A tyrosine at the edge of a patch of helical leucines marked the site on the target, a cytosolic fatty-acid binding proteins domain-containing protein from Paragonimus. The binder was a nanobody. All structures and effects described here came from computation, and none from experiment.

Target sequence: MSKFVGKWSLVKSENYEKLLERLGTARTARRLSAATNQDITIAMPEPDRMSIISECSLGRLERTFTLGEEFEYEDTDGVRVLALIKLEEPHKLVETQHRANTDLLIIRELRKDRMIMTVDYGEVRCVREYERQ

Starting nanobody, numbered sequentially along the chain: QVKLQQSGGGLVQPGGSLRLSCAASESFFRSSRMGWYRQAPGNQRELVATIRYNGITKYADSVKGRFTISRDNAKNTVYLQMNNLEPGDTAVYYCNLEQSVFEMIKLQYWGQGTQVTVSS

Co-folded model of the target and the binder:
Amino acid sequence: MSKFVGKWSLVKSENYEKLLERLGTARTARRLSAATNQDITIAMPEPDRMSIISECSLGRLERTFTLGEEFEYEDTDGVRVLALIKLEEPHKLVETQHRANTDLLIIRELRKDRMIMTVDYGEVRCVREYERQ
Amino acid sequence: QVKLQQSGGGLVQPGGSLRLSCAASESFFRSSRMGWYRQAPGNQRELVATIRYNGITKYADSVKGRFTISRDNAKNTVYLQMNNLEPGDTAVYYCNLEQSVFEMIKLQYWGQGTQVTVSS
Repeated sequence: MSKFVGKWSLVKSENYEKLLERLGTARTARRLSAATNQDITIAMPEPDRMSIISECSLGRLERTFTLGEEFEYEDTDGVRVLALIKLEEPHKLVETQHRANTDLLIIRELRKDRMIMTVDYGEVRCVREYERQ
Repeated sequence: QVKLQQSGGGLVQPGGSLRLSCAASESFFRSSRMGWYRQAPGNQRELVATIRYNGITKYADSVKGRFTISRDNAKNTVYLQMNNLEPGDTAVYYCNLEQSVFEMIKLQYWGQGTQVTVSS
């Protein structure tokens, strides 16, 4: 069972609002979301299938995918996003998203009881840290 | 706080036409999907039509060919042109805005509702 599986609470966030601005998210939504706590549930319903569930006071978002296989999701402005998520090491989960102009890279790393999520998009680097519940 | 202000609606005879409007208080249509839903008494709210910022549309089968959704991004406004109205189109129509927030949530906003009544 992957060490990523479990429930995680956001404890630190750097440059998330800046990342949202770079992605074209509206100002009101950026400010509201940056001020909101977040819980993440990671599950593996099958050996090669993973789900990542975000929950906050504003609602819930779930993604379910097969590790190592590209999958498509669609954002609301019609931009197609092709994502690939690989478990490159037992403690390192790497996600690449192919967006229209440039790629977005997400690295999730386990360090003790923390999950460190680093998002690189263009000139912006966002870091969000989660603590196991 | 995003506010959706609806206008249009009213009473019309079968075969008539109406145009609904929904204006957003902020310019954030770029990362959003707008839509129209309707709810008749005793029924659940149902999808009528959606439109993305890039103009891609979807329609419920019951309104295809009769209703047209469009958006004016400069005015932050979405429209629903309803032609060949039938008594079954009688409902309160709600404007909806859905906005995606990276790896966190999709936010939902609703207009106040507009009554459309189709009767002879």

In the starting model, the binder's CDR3 made most of the contacts. Its F102 hydrogen-bonded through the backbone to that tyrosine, target Y16, and lay among hydrophobic side chains, while its E103 formed salt bridges with target R63 and R108. CDR1 reached target G24 and T28, and CDR2 reached target E74. Each step mutated the template, meaning the best design so far, and was compared with it.

## Step 1: Glycine in CDR3

The mutation was M to G at position 104. The methionine had rested against target S33, Q38 and C56, with a backbone hydrogen bond to S54. Predicted affinity fell, and the template was kept. The variant could not be placed with confidence, but glycine probably left a gap and made the loop more flexible.

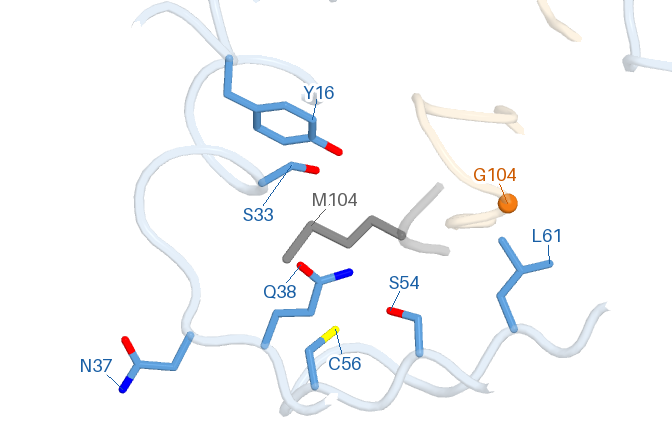
M to G at position 104, overlaid on the template's pose near target S33, Q38 and C56, with the old side chain gray, the new residue orange and the target blue. Dashes in these pictures mark polar contacts in a single prediction; the description keeps to bonds found in a majority of the models.

## Step 2: Positions 30 and 107

This step paired R to L at position 30 with L to Y at position 107. Binder R30 had grazed target D77, and binder L107 had leaned on target A29 and L58. The pair scored far below the template. No reliable pose emerged, so a lost charge near D77 and excess bulk at 107 both remained possible causes.

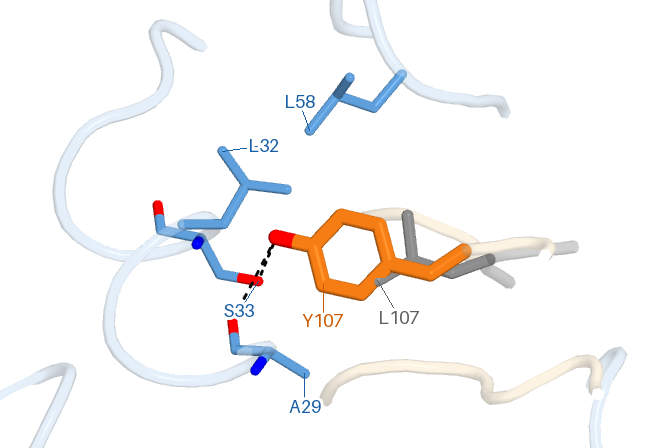
L to Y at position 107, beside target A29 and L58.

## Step 3: Tyrosine at position 99

Binder Q99, in light contact with target A26 and A29, underwent the mutation Q to Y at position 99. The modelled interaction got weaker. The variant's placement was uncertain, and the glutamine's sparse contacts did not explain the loss.

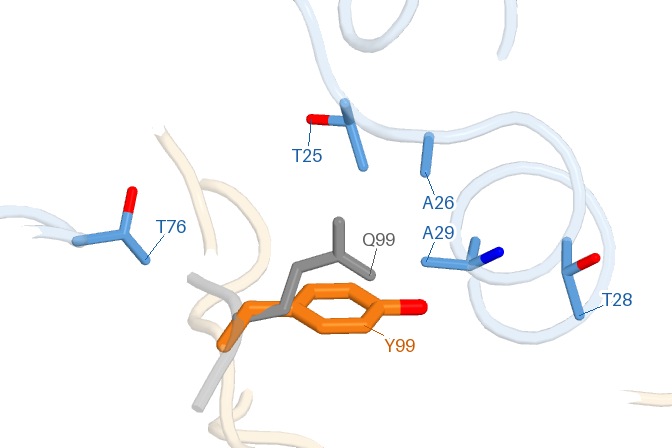
Q to Y at position 99, near target A26 and A29.

## Step 4: Phenylalanine at position 107

L to F at position 107 replaced the leucine lying against target A29 and L58, this time as a lone mutation. The design ranked worse and gave no dependable pose. Together with step 2, this suggested that the spot accommodated leucine more readily than an aromatic ring.

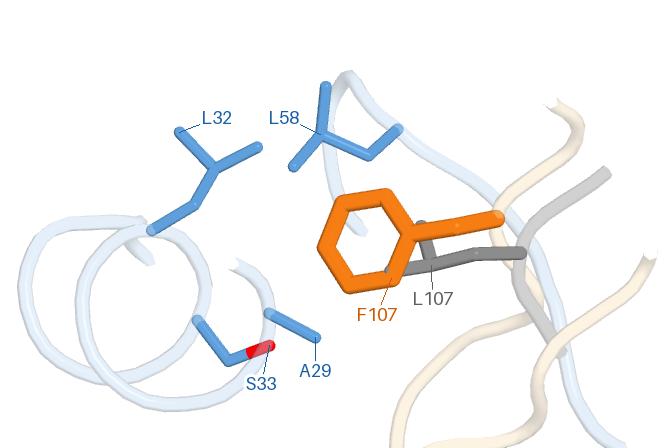
L to F at position 107, with target A29, L32, S33 and L58.

## Step 5: Leucine in CDR1

F to L at position 28 altered a residue with no lasting target contact. Predicted affinity was essentially unchanged, and the template stayed. The leucine was equally unengaged, which probably explained the indifference.

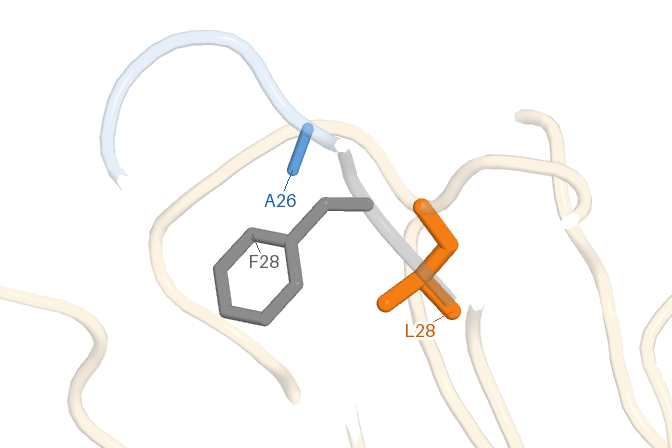
F to L at position 28, near target A26.

## Step 6: Shorter side chains across the loops

The mutations were R to K at position 30, R to S at position 52, E to D at position 103 and L to V at position 107. Binder R52 had formed a salt bridge with target E74, as had binder E103 with target R63 and R108. Binder R30 had brushed target D77, and the leucine had met target A29 and L58.

The variant scored below the template. Those salt bridges vanished, as did binder F102's bond to target Y16. Binder D103 made backbone hydrogen bonds to target Q38 and S54, while the other new residues made only glancing contact. The shorter side chains probably could not reach their partners, and new CDR2 bonds to target T76 and D77 did not compensate.

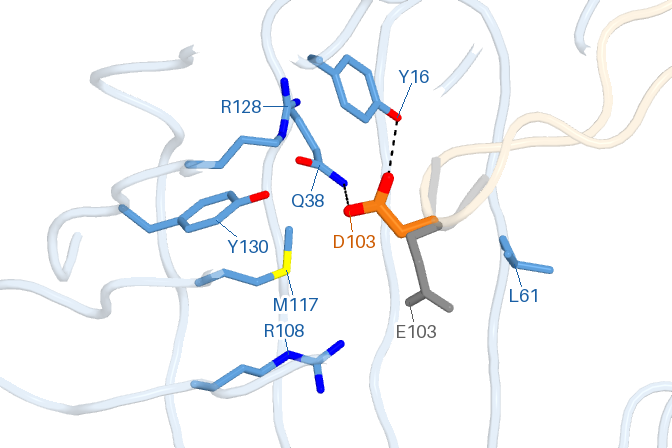
E to D at position 103, among target Y16, Q38, L61 and R108.

## Step 7: Positions 28 and 53

F to Y at position 28 came with Y to L at position 53. The phenylalanine had no stable partner, and the tyrosine had skimmed target D77. Predicted affinity dropped. With no trustworthy pose and so little original contact, the cause was unclear.

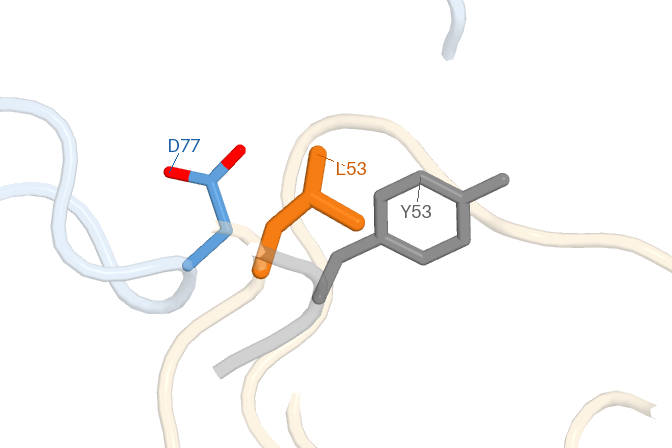
Y to L at position 53, next to target D77.

## Step 8: Polar substitutions in CDR1 and CDR3

This step combined R to N at position 33, S to H at position 100, F to D at position 102 and K to N at position 106. Binder F102 had nestled among target L19, L23, L104, I106 and V119. The other three had lightly touched target T76, T25 and E74, respectively.

The design ranked far worse and had no convincing pose. A carboxylate loses favorable hydration when buried among hydrocarbon side chains, making binder D102 the leading suspect, although it was not tested alone.

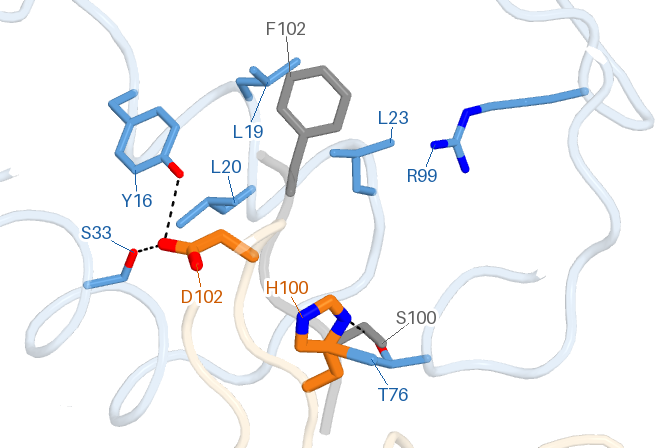
F to D at position 102 and S to H at position 100, with target Y16, L19, L23 and T76.

## Step 9: Positions 32, 53, 100 and 102

The mutations were S to I at position 32, Y to F at position 53, S to E at position 100 and F to I at position 102. The first two original residues had grazed target D77 and the third target T25, while the phenylalanine had occupied the hydrophobic pocket.

The modelled interaction became much weaker, with no well-defined pose. Isoleucine may have filled the pocket less fully than the ring, or glutamate may have been repelled by the acidic stretch around target D75. These effects could not be separated.

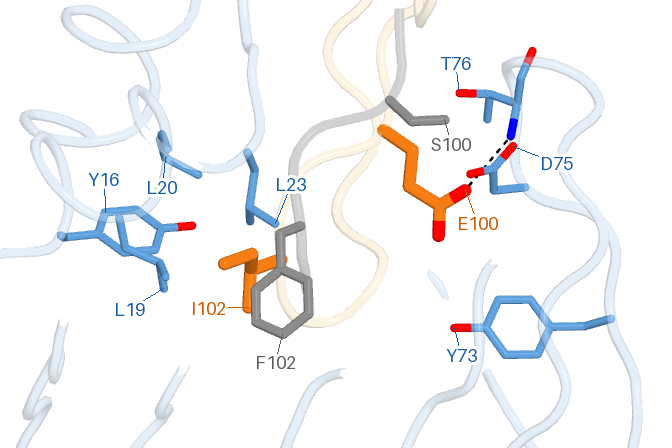
F to I at position 102 and S to E at position 100, with target L19, L23, D75 and T76.

## Step 10: Neighbors in CDR3

M to D at position 104 was joined by I to Y at position 105. The methionine had contacted target S33, Q38 and C56, and the isoleucine target L58 and G59. Predicted affinity rose, and this variant became the template.

Binder D104 hydrogen-bonded to target Y16 and Q38 and kept the backbone bond to S54. Binder Y105 spread over target C56, L58, G59 and R60 and hydrogen-bonded to S33. Nearby, binder E103 gained a salt bridge to target R99, though it and binder F102 lost their backbone bonds to target Q38 and Y16. Aspartate plausibly suited the polar surroundings while tyrosine covered more surface, but the gain belonged to the pair.

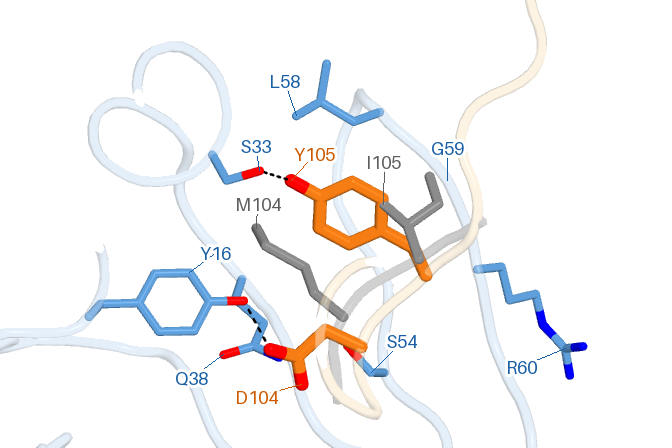
M to D at position 104 and I to Y at position 105, with target Y16, S33, Q38, L58 and R60.

## Step 11: Tyrosine at position 104

D to Y at position 104 replaced the aspartate bonded to target Y16, Q38 and S54. The result scored far below the template and could not be positioned reliably. The ring was probably too large for this polar recess and unable to reproduce the carboxylate's hydrogen bonds.

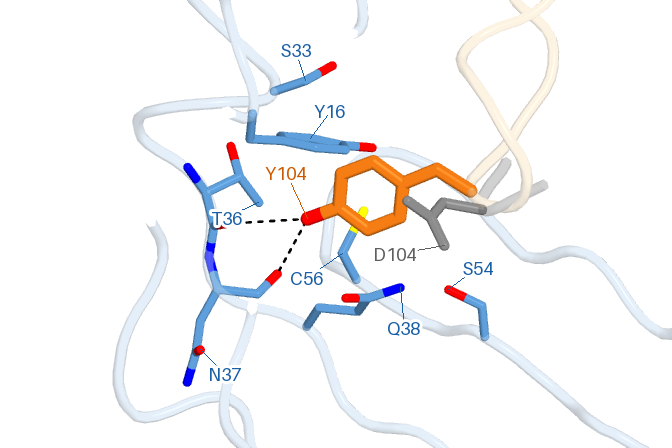
D to Y at position 104, among target Y16, S33, Q38 and S54.

## Step 12: A pair of threonines

R to T at position 52 accompanied D to T at position 104. The arginine had paired with target E74 and lain against D77 and G78, and the aspartate had bonded to target Y16, Q38 and S54. This design ranked worse.

Binder T52 stayed against target D77 and G78 without the salt bridge. Binder T104 kept the bonds to target Y16 and S54 but merely rested on Q38. Either missing polar interaction could have accounted for the decline.

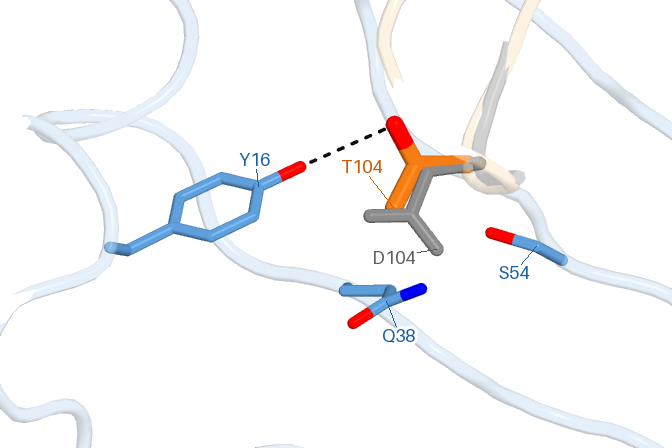
D to T at position 104, with target Y16, Q38 and S54.

## Step 13: Charges at positions 32 and 53

The mutations were S to D at position 32 and Y to K at position 53. Both old residues had brushed target D77, and the serine also T76. The modelled interaction weakened. Neither new residue held a contact, and binder R52 slipped off target G78. Repulsion between binder D32 and target D77 was one possible reason.

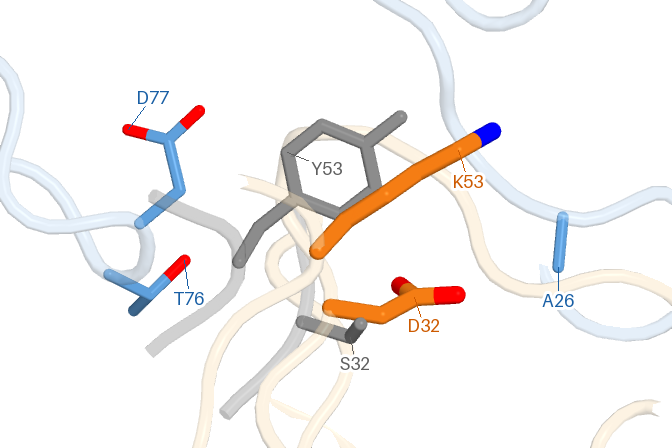
S to D at position 32 and Y to K at position 53, near target T76 and D77.

## Step 14: Serine at position 29

F to S at position 29 removed a ring that had lain across target G24, T25 and A26. The variant scored above the template and replaced it.

Binder S29 touched only target A26, and binder N54 settled against target D77. The hydrogen bonds from binder S31 to target G24 and from binder S100 to target T76 disappeared. These contacts did not explain the gain, though a smaller residue may have let CDR1 sit more comfortably.

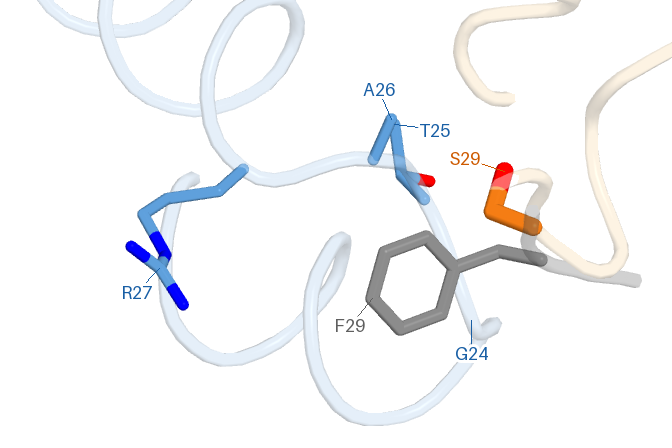
F to S at position 29, beside target G24, T25 and A26.

## Step 15: Changes in all three loops

This step made S to G at position 29, R to L at position 52, N to V at position 54 and D to E at position 104. On the target, the serine had touched A26, the arginine had bonded to E74 and D75, the asparagine to D77, and the aspartate to Y16, Q38 and S54.

Predicted affinity fell sharply. Binder G29 and L52 made only faint contact, and V54 held none. Binder E104 still bonded to target Y16 and Q38 and gained a salt bridge with R128, but lost the bond to S54. Stripping polar groups from CDR2 or crowding position 104 may have outweighed the new charge pair.

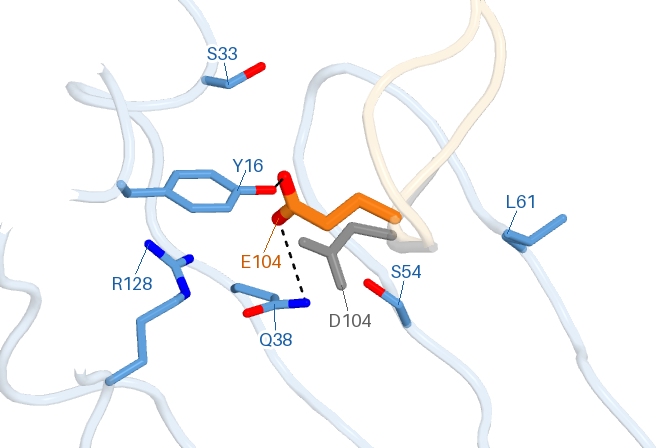
D to E at position 104, with target Y16, Q38, S54 and R128.

## Step 16: Lysines in CDR1

E to K at position 26 was paired with R to K at position 30. The glutamate had hydrogen-bonded to target R27 and T28. The arginine by now lay on target G24, with a backbone bond to T76 and a salt bridge to D77.

The design ranked far worse. Binder K26 only grazed target T28, and binder K30 only grazed target D77. Lysine cannot accept hydrogen bonds as glutamate does, and it lacks arginine's broad donor group, so both mutations may have contributed.

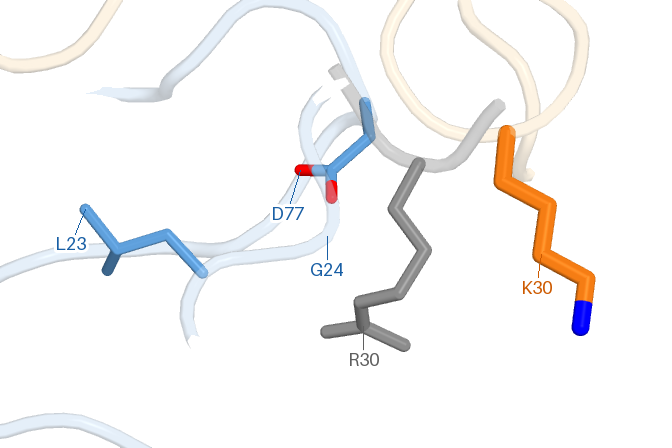
R to K at position 30, near target L23, G24 and D77.

## Step 17: The serines at 29 and 31

S to G at position 29 came with S to N at position 31. The first serine had rested on target A26, and the second had hydrogen-bonded to its backbone. The modelled interaction got stronger, and both mutations entered the template.

Binder G29 made little contact, but N31 formed a backbone-to-backbone hydrogen bond with target G24. Binder E98 and S100 also engaged target T76. Glycine's flexibility may have helped the loop resettle, although neither mutation was isolated.

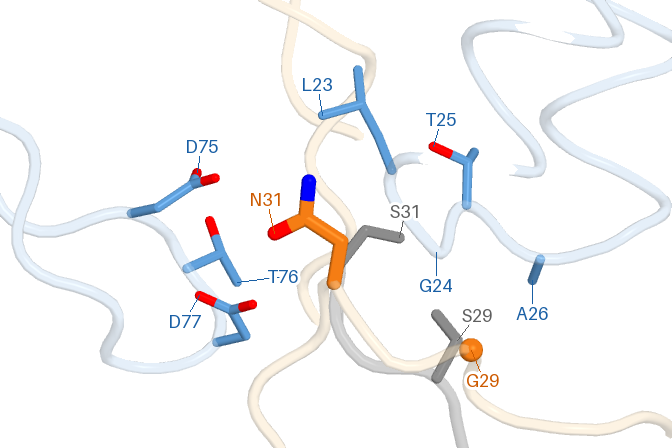
S to N at position 31 and S to G at position 29, with target G24, A26 and T76.

## Step 18: Smaller residues near an acidic loop

The mutations were R to V at position 33, R to T at position 52, Y to S at position 53 and S to G at position 100. Binder R52 had stretched along target E74 to G78, making a salt bridge and hydrogen bonds. Binder R33 and Y53 had skimmed target T76 and D77, respectively, and binder S100 had hydrogen-bonded to T76.

The variant ranked better and became the template. Binder V33 sat against target T76, while binder T52 pressed on target D77 and S53 hydrogen-bonded to it. Binder G100 made little contact, and N31 traded its bond with target G24 for bonds to T76 and D77. Together, the smaller side chains probably let this target loop approach more closely, offsetting the lost salt bridge.

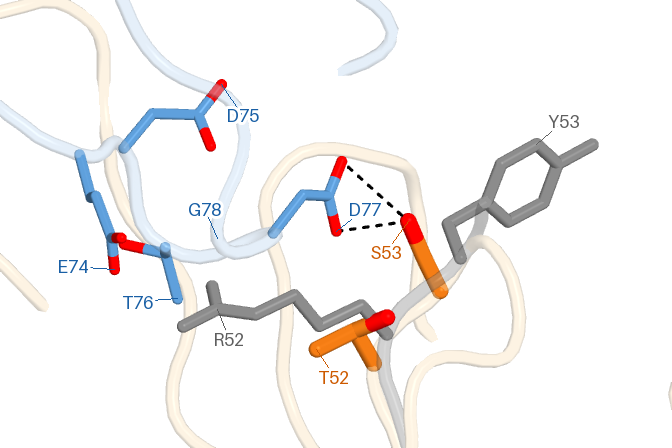
R to T at position 52 and Y to S at position 53, along target E74 to G78.

## The resulting design

The design from step 18 was the best overall, with predicted affinity far above that of the start. It carried G29, N31, V33, T52, S53, G100, D104 and Y105, and its interface was modelled with confidence.

Final sequence: QVKLQQSGGGLVQPGGSLRLSCAASESFGRNSVMGWYRQAPGNQRELVATITSNGITKYADSVKGRFTISRDNAKNTVYLQMNNLEPGDTAVYYCNLEQGVFEDYKLQYWGQGTQVTVSS

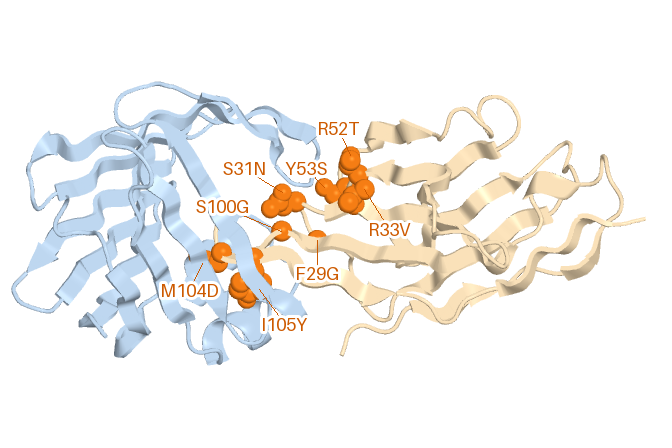
The whole final complex, with the target pale blue, the binder pale orange and the side chains that differ from the start as orange spheres.

## What the predictions favored

The predictions favored a CDR3 matched to a site of mixed chemistry. Binder F102 supplied a ring for target L19, L104, I106 and V119, while binder V101 and L107 covered target L20 and A29. Binder E103 offered an acid long enough to reach target R63 and R99. A short acid at position 104 suited target Y16 and Q38, alongside a tyrosine at 105 that combined broad packing with a hydrogen bond to target S33.

Around this core, the best models kept binder E26 against target T28 and binder R30 against target G24, with a small residue at position 29. Compact residues at binder positions 31, 33, 52 and 53 provided close packing and hydrogen bonds to target T76 and D77.

Single mutations argued against glycine or tyrosine at binder position 104, tyrosine at 99 and phenylalanine at 107. Replacing binder E26, R30 or F102, or shortening E103, also looked unfavorable, though only in combination with other changes. Overall, the predictions favored side chains of fitting size and polarity, and extra bulk or a new salt bridge was no guarantee of a gain.